Q: A site on a Lar family protein combines an exposed strand edge, which needs backbone hydrogen bonds, with helices whose nonpolar side chains lie among charged ones. How can a 74-residue minibinder satisfy both?

The target is: MAEELKPCPFCGCSMRLVSNHDWHRIVGDHSAECVFLDSETMMVPGIEDQREIAIADWNARAVPAGHVVISEGLLRRVCAEPPATCCMDDEMTWRRDLDSALLELRALLSEQEGGKP

The starting binder is: SNYINLSAAQVVKWLVDQVVRYPGLSEDQRDMFLDIAASVFVNNGLSDEMLDYHRKRMSKKDFKRFLRFIRAHQ

Co-folded model of the target and the binder:
Amino acid sequence: MAEELKPCPFCGCSMRLVSNHDWHRIVGDHSAECVFLDSETMMVPGIEDQREIAIADWNARAVPAGHVVISEGLLRRVCAEPPATCCMDDEMTWRRDLDSALLELRALLSEQEGGKP
Amino acid sequence: SNYINLSAAQVVKWLVDQVVRYPGLSEDQRDMFLDIAASVFVNNGLSDEMLDYHRKRMSKKDFKRFLRFIRAHQ
Repeated sequence: MAEELKPCPFCGCSMRLVSNHDWHRIVGDHSAECVFLDSETMMVPGIEDQREIAIADWNARAVPAGHVVISEGLLRRVCAEPPATCCMDDEMTWRRDLDSALLELRALLSEQEGGKP
Repeated sequence: SNYINLSAAQVVKWLVDQVVRYPGLSEDQRDMFLDIAASVFVNNGLSDEMLDYHRKRMSKKDFKRFLRFIRAHQ
């Protein structure tokens, strides 16, 4: 028996599967303040194995375990490349910014794991 | 602002990738990346197959360090 799509964990909207020959799409009419900006929330190739995988992957997001929500800005800061020329000032700035981003990431993950009822 | 939803496996891979990609990280920074990755790994019950995936991608030194952090979070 196929598992039903759970509501969006951030805005509570209903989710539905829309399939065609090329794609399985998981769509929802998310609120304007939701972390998902587009109604097309997830899209996978339209082969049978991917349908059940997409449903399971979405439903894992509806449960706090298995998924993490990270701001795009934080992700970019953690992924910032070291400076191409390694002058001391540029390297020190990059290291300081990375340390700050990592501390922020740790706090975010701690909050998502145990801080919310 | 925009947010990105990642699976725990994606987050661990992403953090380990930084350690693998940038040999110039300080030891403290390497520790922080691996400690956070280990926390996500343990708290989300990632499999031994996923652990073996990372073993094959990491230096022996870094993987041993990763395992030490994993044990610390269990």

A: The binder pairs its opening strand with the target's V68 to E72 and lays its first two helices against the helical surface. These structures, and every outcome that follows, come from computation rather than measurement.

Q: Does the N43K variant enhance binding to the target?

A: No, predicted binding is unaltered. N43, in the binder's second helix, hydrogen-bonds to the target's E113 and rests against it. Lysine only brushes the target's L109, Q112 and E113, forming no salt bridge despite its charge. The starting sequence remains the working design.

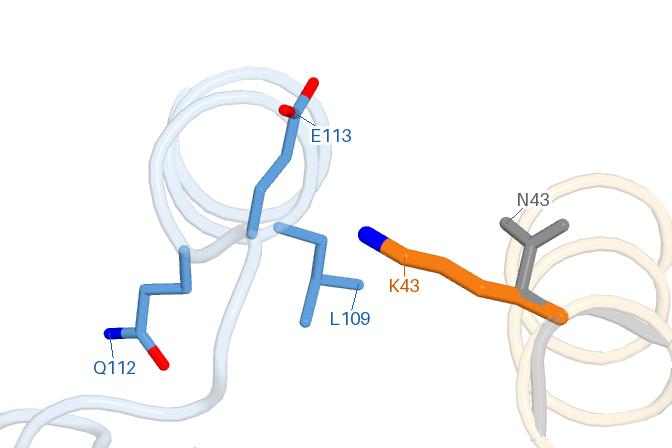
N43K beside target L109, Q112 and E113, with the old side chain gray, the new one orange and target residues blue. In every panel, a dashed line is a polar contact in that particular model; some don't hold up in repeat predictions, and the text doesn't count them.

Q: Is Y22Q tolerated without loss of affinity?

A: Yes, and predicted affinity even improves. In the loop after the binder's first helix, tyrosine lies against the target's E81 and P82, whereas the smaller glutamine only skims that stretch. The binder shifts, and its I4 moves from the target's E72 to L75. That better nonpolar match may contribute. Y22Q enters the working design.

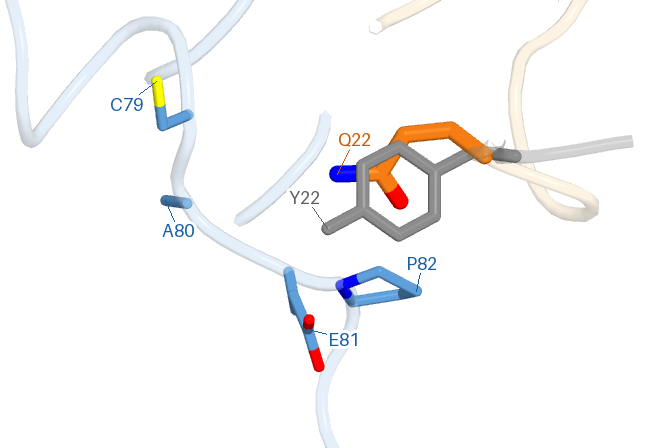
Y22Q beside target C79, A80, E81 and P82.

Q: What is the impact of E49D on binding strength?

A: Modelled binding strength is unaffected. E49, in the binder's third helix, forms a salt bridge with the target's R61. Aspartate is one carbon shorter and loses it, so the bridge appears to add little. E49 stays.

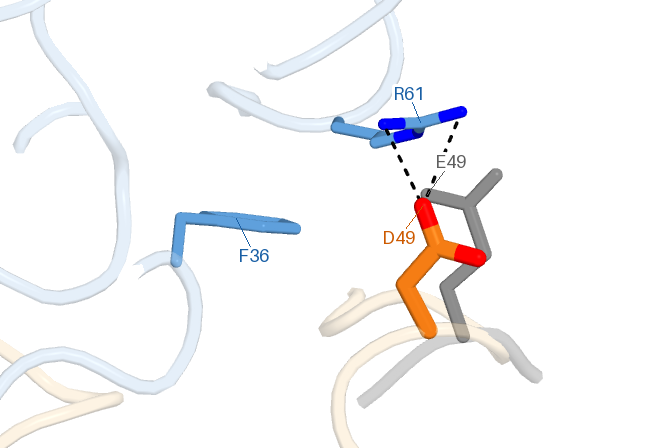
E49D with target F36 and R61.

Q: Does N44A enhance binding?

A: No, computed binding is about the same. Here N44, in the binder's second helix, hydrogen-bonds to the target's E113. Alanine's methyl group cannot do that, and the binder settles differently at no evident cost. The substitution is not kept.

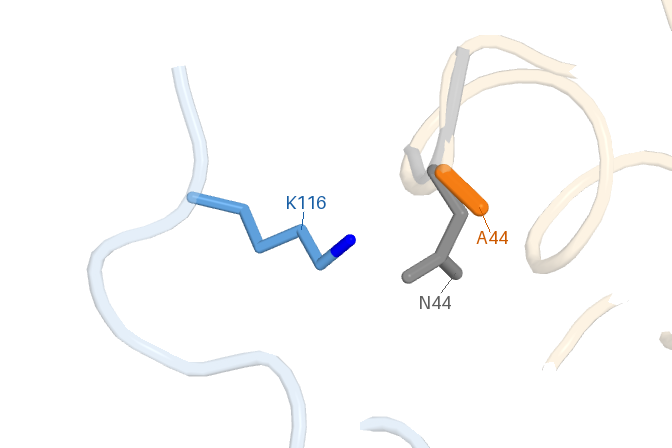
N44A with target K116.

Q: Is F33A tolerated?

A: No, affinity is predicted to fall. F33 extends from the binder's second helix into a nonpolar patch formed by the target's V78, L98 and L102. Alanine loses those contacts and probably leaves a gap. The salt bridge from binder D35 to target R106 also disappears. The working design keeps F33.

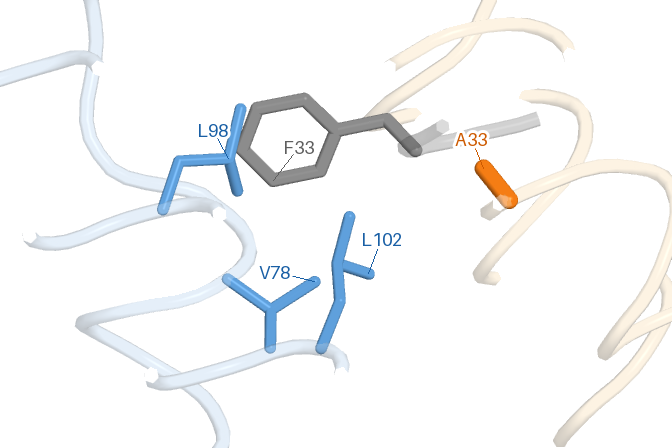
F33A with target V78, L98 and L102.

Q: How does G24K affect binding strength?

A: Predicted binding strength increases. This binder loop glycine offers only a backbone hydrogen bond to the target's R95. Lysine preserves it and adds packing against the target's P82 and W94, plausibly because its long hydrocarbon stem suits those rings. As the binder shifts, its Q22 also hydrogen-bonds to the target's E81 and meets P82. G24K joins Y22Q in the working design.

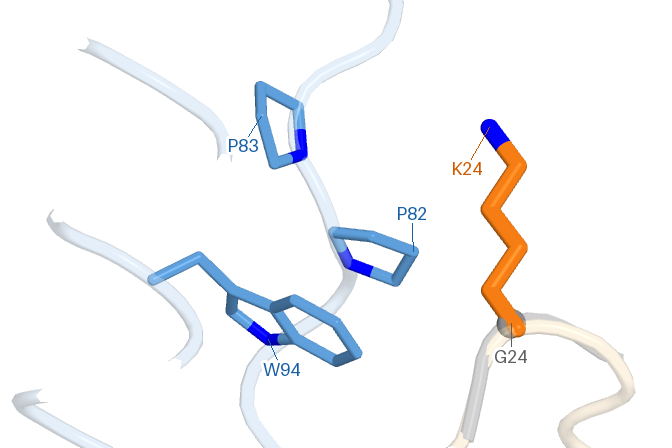
G24K with target P82, P83 and W94.

Q: Does Q10L+L25Y+Q29Y enhance binding?

A: No, it greatly reduces predicted binding. In the binder's first helix, L10 loses glutamine's contact with target M42, while in the loop, Y25 keeps target W94 and adds L98. In the second helix, Q29 hydrogen-bonds to the target's R95 and D99; tyrosine keeps the D99 bond and lies against L98 and L102, but loses R95. Binder K24 loses its bond to R95 too. Bulky rings may disrupt this polar network, though no single substitution can be blamed. None is kept.

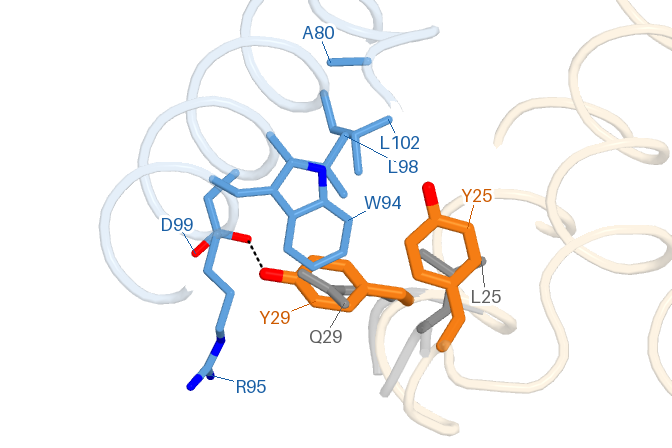
Q29Y and L25Y with target W94, R95, L98, D99 and L102.

Q: Is Q10E tolerated without loss of affinity?

A: Yes, with expected affinity unchanged. Glutamate gives up the contact with target M42, and binder Q22 loses its hydrogen bond to target E81. Neither seems decisive, and the working design is unchanged.

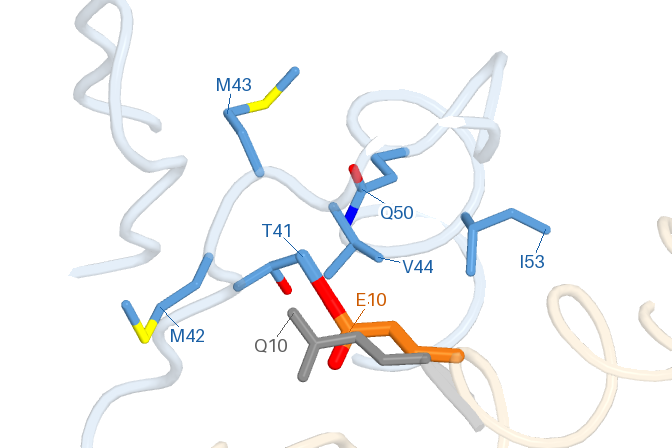
Q10E with target T41, M42, M43 and V44.

Q: What impact does N44A have on the present working design?

A: Predicted binding strength is again unaffected. This time alanine removes a hydrogen bond to the backbone of target G66. The binder moves, bringing its I4 against target L75 and its L6 against target F36, which may compensate. N44 stays.

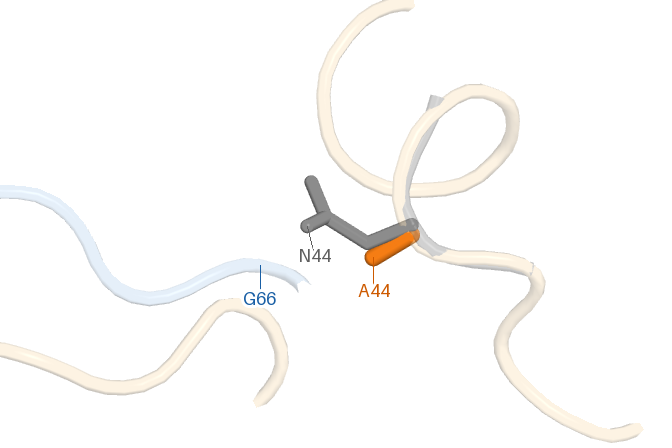
N44A with target G66.

Q: Does N43P enhance binding?

A: No, modelled binding is unaltered. Binder N43 now only grazes the target's K116, and proline, with the binder repositioned, only grazes E113. Proline usually disturbs helices, but may be accommodated this near the end of one. It is not carried forward.

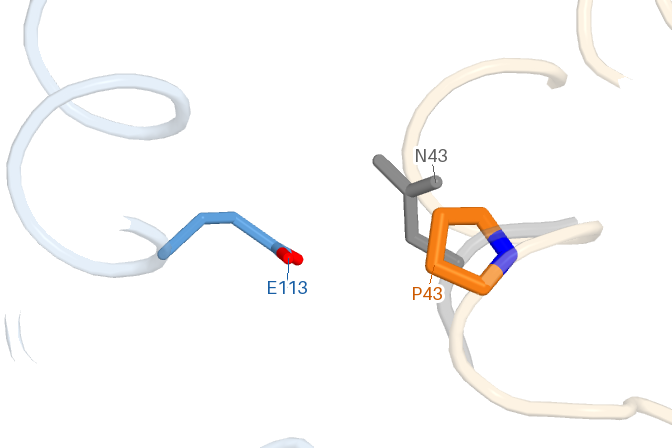
N43P with target E113.

Q: Is L6M+Q10E+W14M tolerated?

A: Yes, and computed affinity improves. In the binder's strand, M6 retains the backbone bond to target V68 and adds packing against L75. E10 loses the contact with target M42. In the first helix, W14 touches the target's I70, L75, V78, C79 and L105, whereas M14 keeps only L75 and C79. The binder shifts, so flexible methionines may allow a better fit around target L75. Q10E alone makes little difference, which points toward the methionines without separating their effects. All three enter the working design.

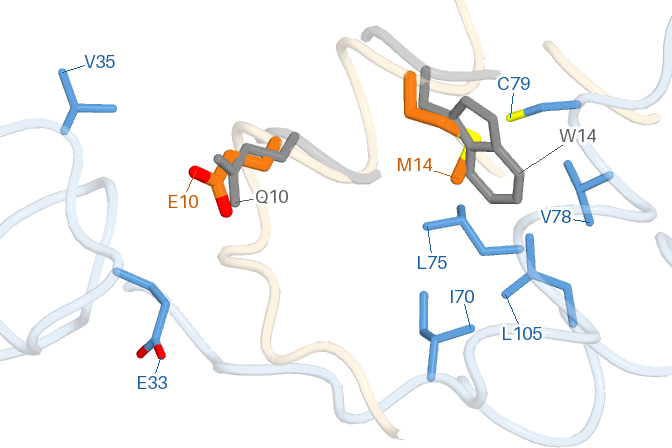
W14M and Q10E with target residues including E33, I70, L75, V78, C79 and L105.

Q: What does F33K do to binding strength?

A: Predicted binding strength decreases. Lysine's stem still reaches the target's L98 and L102, but loses V78 and brings a charge to a nonpolar patch. Together with the alanine variant, this suggests that the position needs hydrophobic bulk. F33 stays.

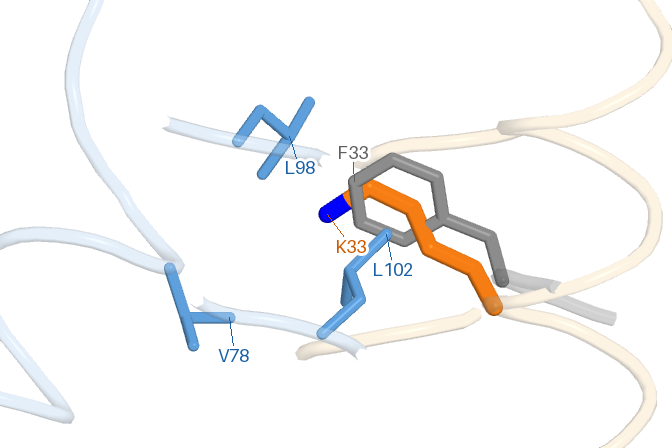
F33K with target V78, L98 and L102.

Q: Does Y3L enhance binding?

A: No, binding is predicted to be about the same. Either side chain on the binder's strand rests against the target's V69 and S71, so the aromatic ring and its hydroxyl seem dispensable. The working design retains Y3.

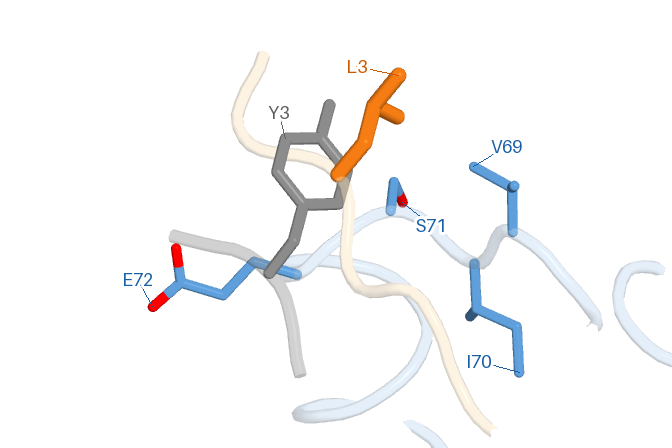
Y3L with target V69, I70, S71 and E72.

Q: Is E49D tolerated in the current working design?

A: Yes, with modelled affinity unchanged. Here aspartate keeps the salt bridge to target R61 and loses only glutamate's packing against it. The shorter acid thus makes little difference whether or not the bridge survives, and it is not adopted.

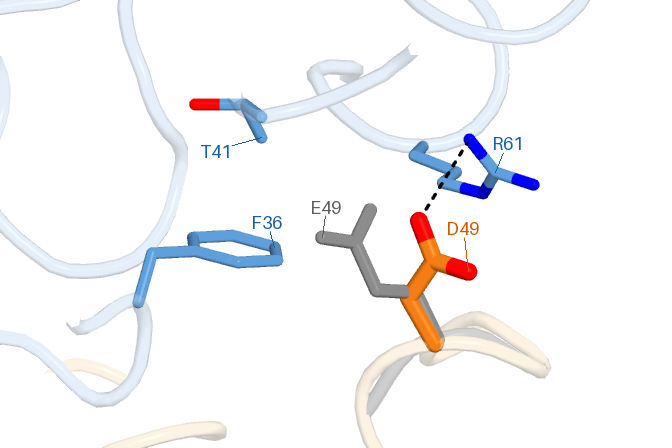
E49D with target F36, T41 and R61.

Q: What is the impact of the reversal E10Q?

A: Computed binding strength is unaffected. Binder E10 has no stable partner on the target. Glutamine brushes target F10, which binder K13 now also contacts. This strengthens the inference that the methionine pair accounts for the earlier gain. E10 stays.

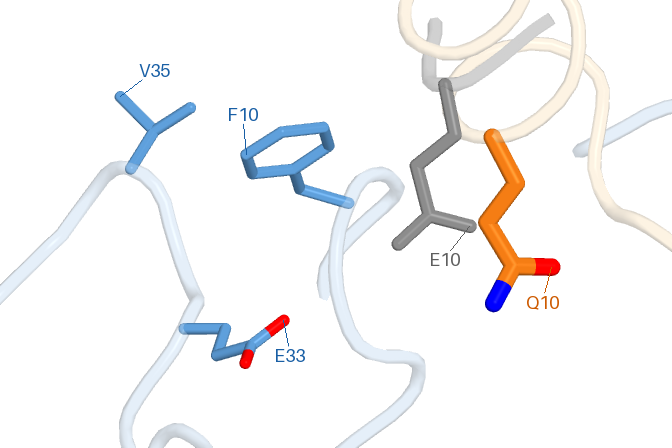
E10Q with target F10, E33 and V35.

Q: Does N2Q+L15K+E49R enhance binding?

A: No, predicted binding is far weaker. The variant cannot be placed reliably on the target, so there are no new contacts to explain the loss. In the working design, N2, just before the strand, hydrogen-bonds to target E72; L15, in the first helix, lightly touches target V78 and L105; and E49 pairs with target R61. Lysine may bury a charge and arginine may repel R61, but the effects cannot be separated. None is kept.

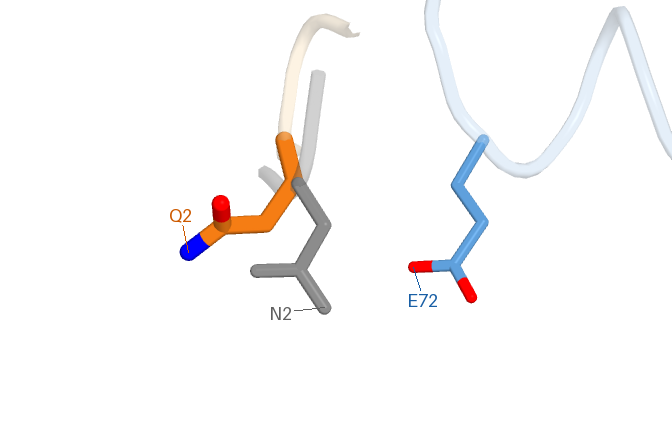
N2Q with target E72, the variant superimposed on the earlier design's pose.

Q: Is E49P tolerated without loss of affinity?

A: Yes, predicted affinity is unchanged. Proline loses both the packing and the salt bridge with target R61, while binder I36 gains contact with target L105. Again the bridge looks optional. The working design keeps E49.

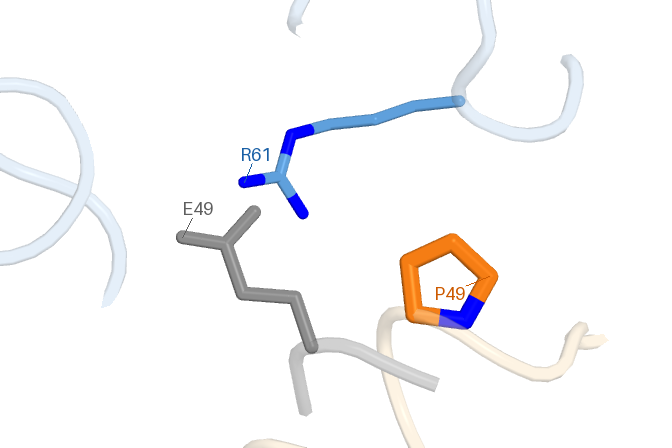
E49P with target R61.

Q: Which design is best overall?

A: The one carrying L6M+Q10E+W14M+Y22Q+G24K. It is predicted to bind far better than the starting sequence, and its interface is modelled with confidence.

Its sequence is: SNYINMSAAEVVKMLVDQVVRQPKLSEDQRDMFLDIAASVFVNNGLSDEMLDYHRKRMSKKDFKRFLRFIRAHQ

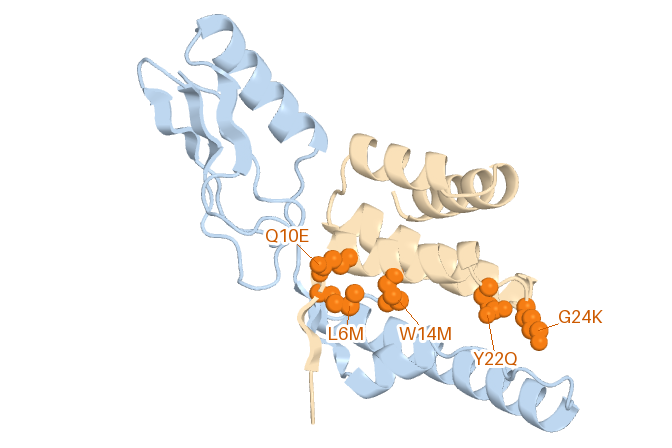
The whole final complex, with the target pale blue, the binder pale orange and side chains that differ from the start as orange spheres.

Q: What does this target want from a binder?

A: The predictions favor a strand paired with the target's V68 to E72, alongside a nonpolar helical face. Binder F33 has the clearest support, filling the patch at target V78, L98 and L102. Binder M32, I36 and V40 extend that face, though no variant tests them. Methionines at binder positions 6 and 14 are favored as a pair around target L75.

In the binder's loop, the predictions prefer glutamine to tyrosine at 22, and lysine to glycine at 24, where a long side chain can lie against target P82 and W94. Hydrogen bonds from binder Q29 to target R95 and D99 look worth preserving. Binder positions 3, 10, 43, 44 and 49 tolerate the single substitutions examined, without predicted gain. The things to avoid are a small or charged side chain at 33 and the combinations Q10L+L25Y+Q29Y and N2Q+L15K+E49R.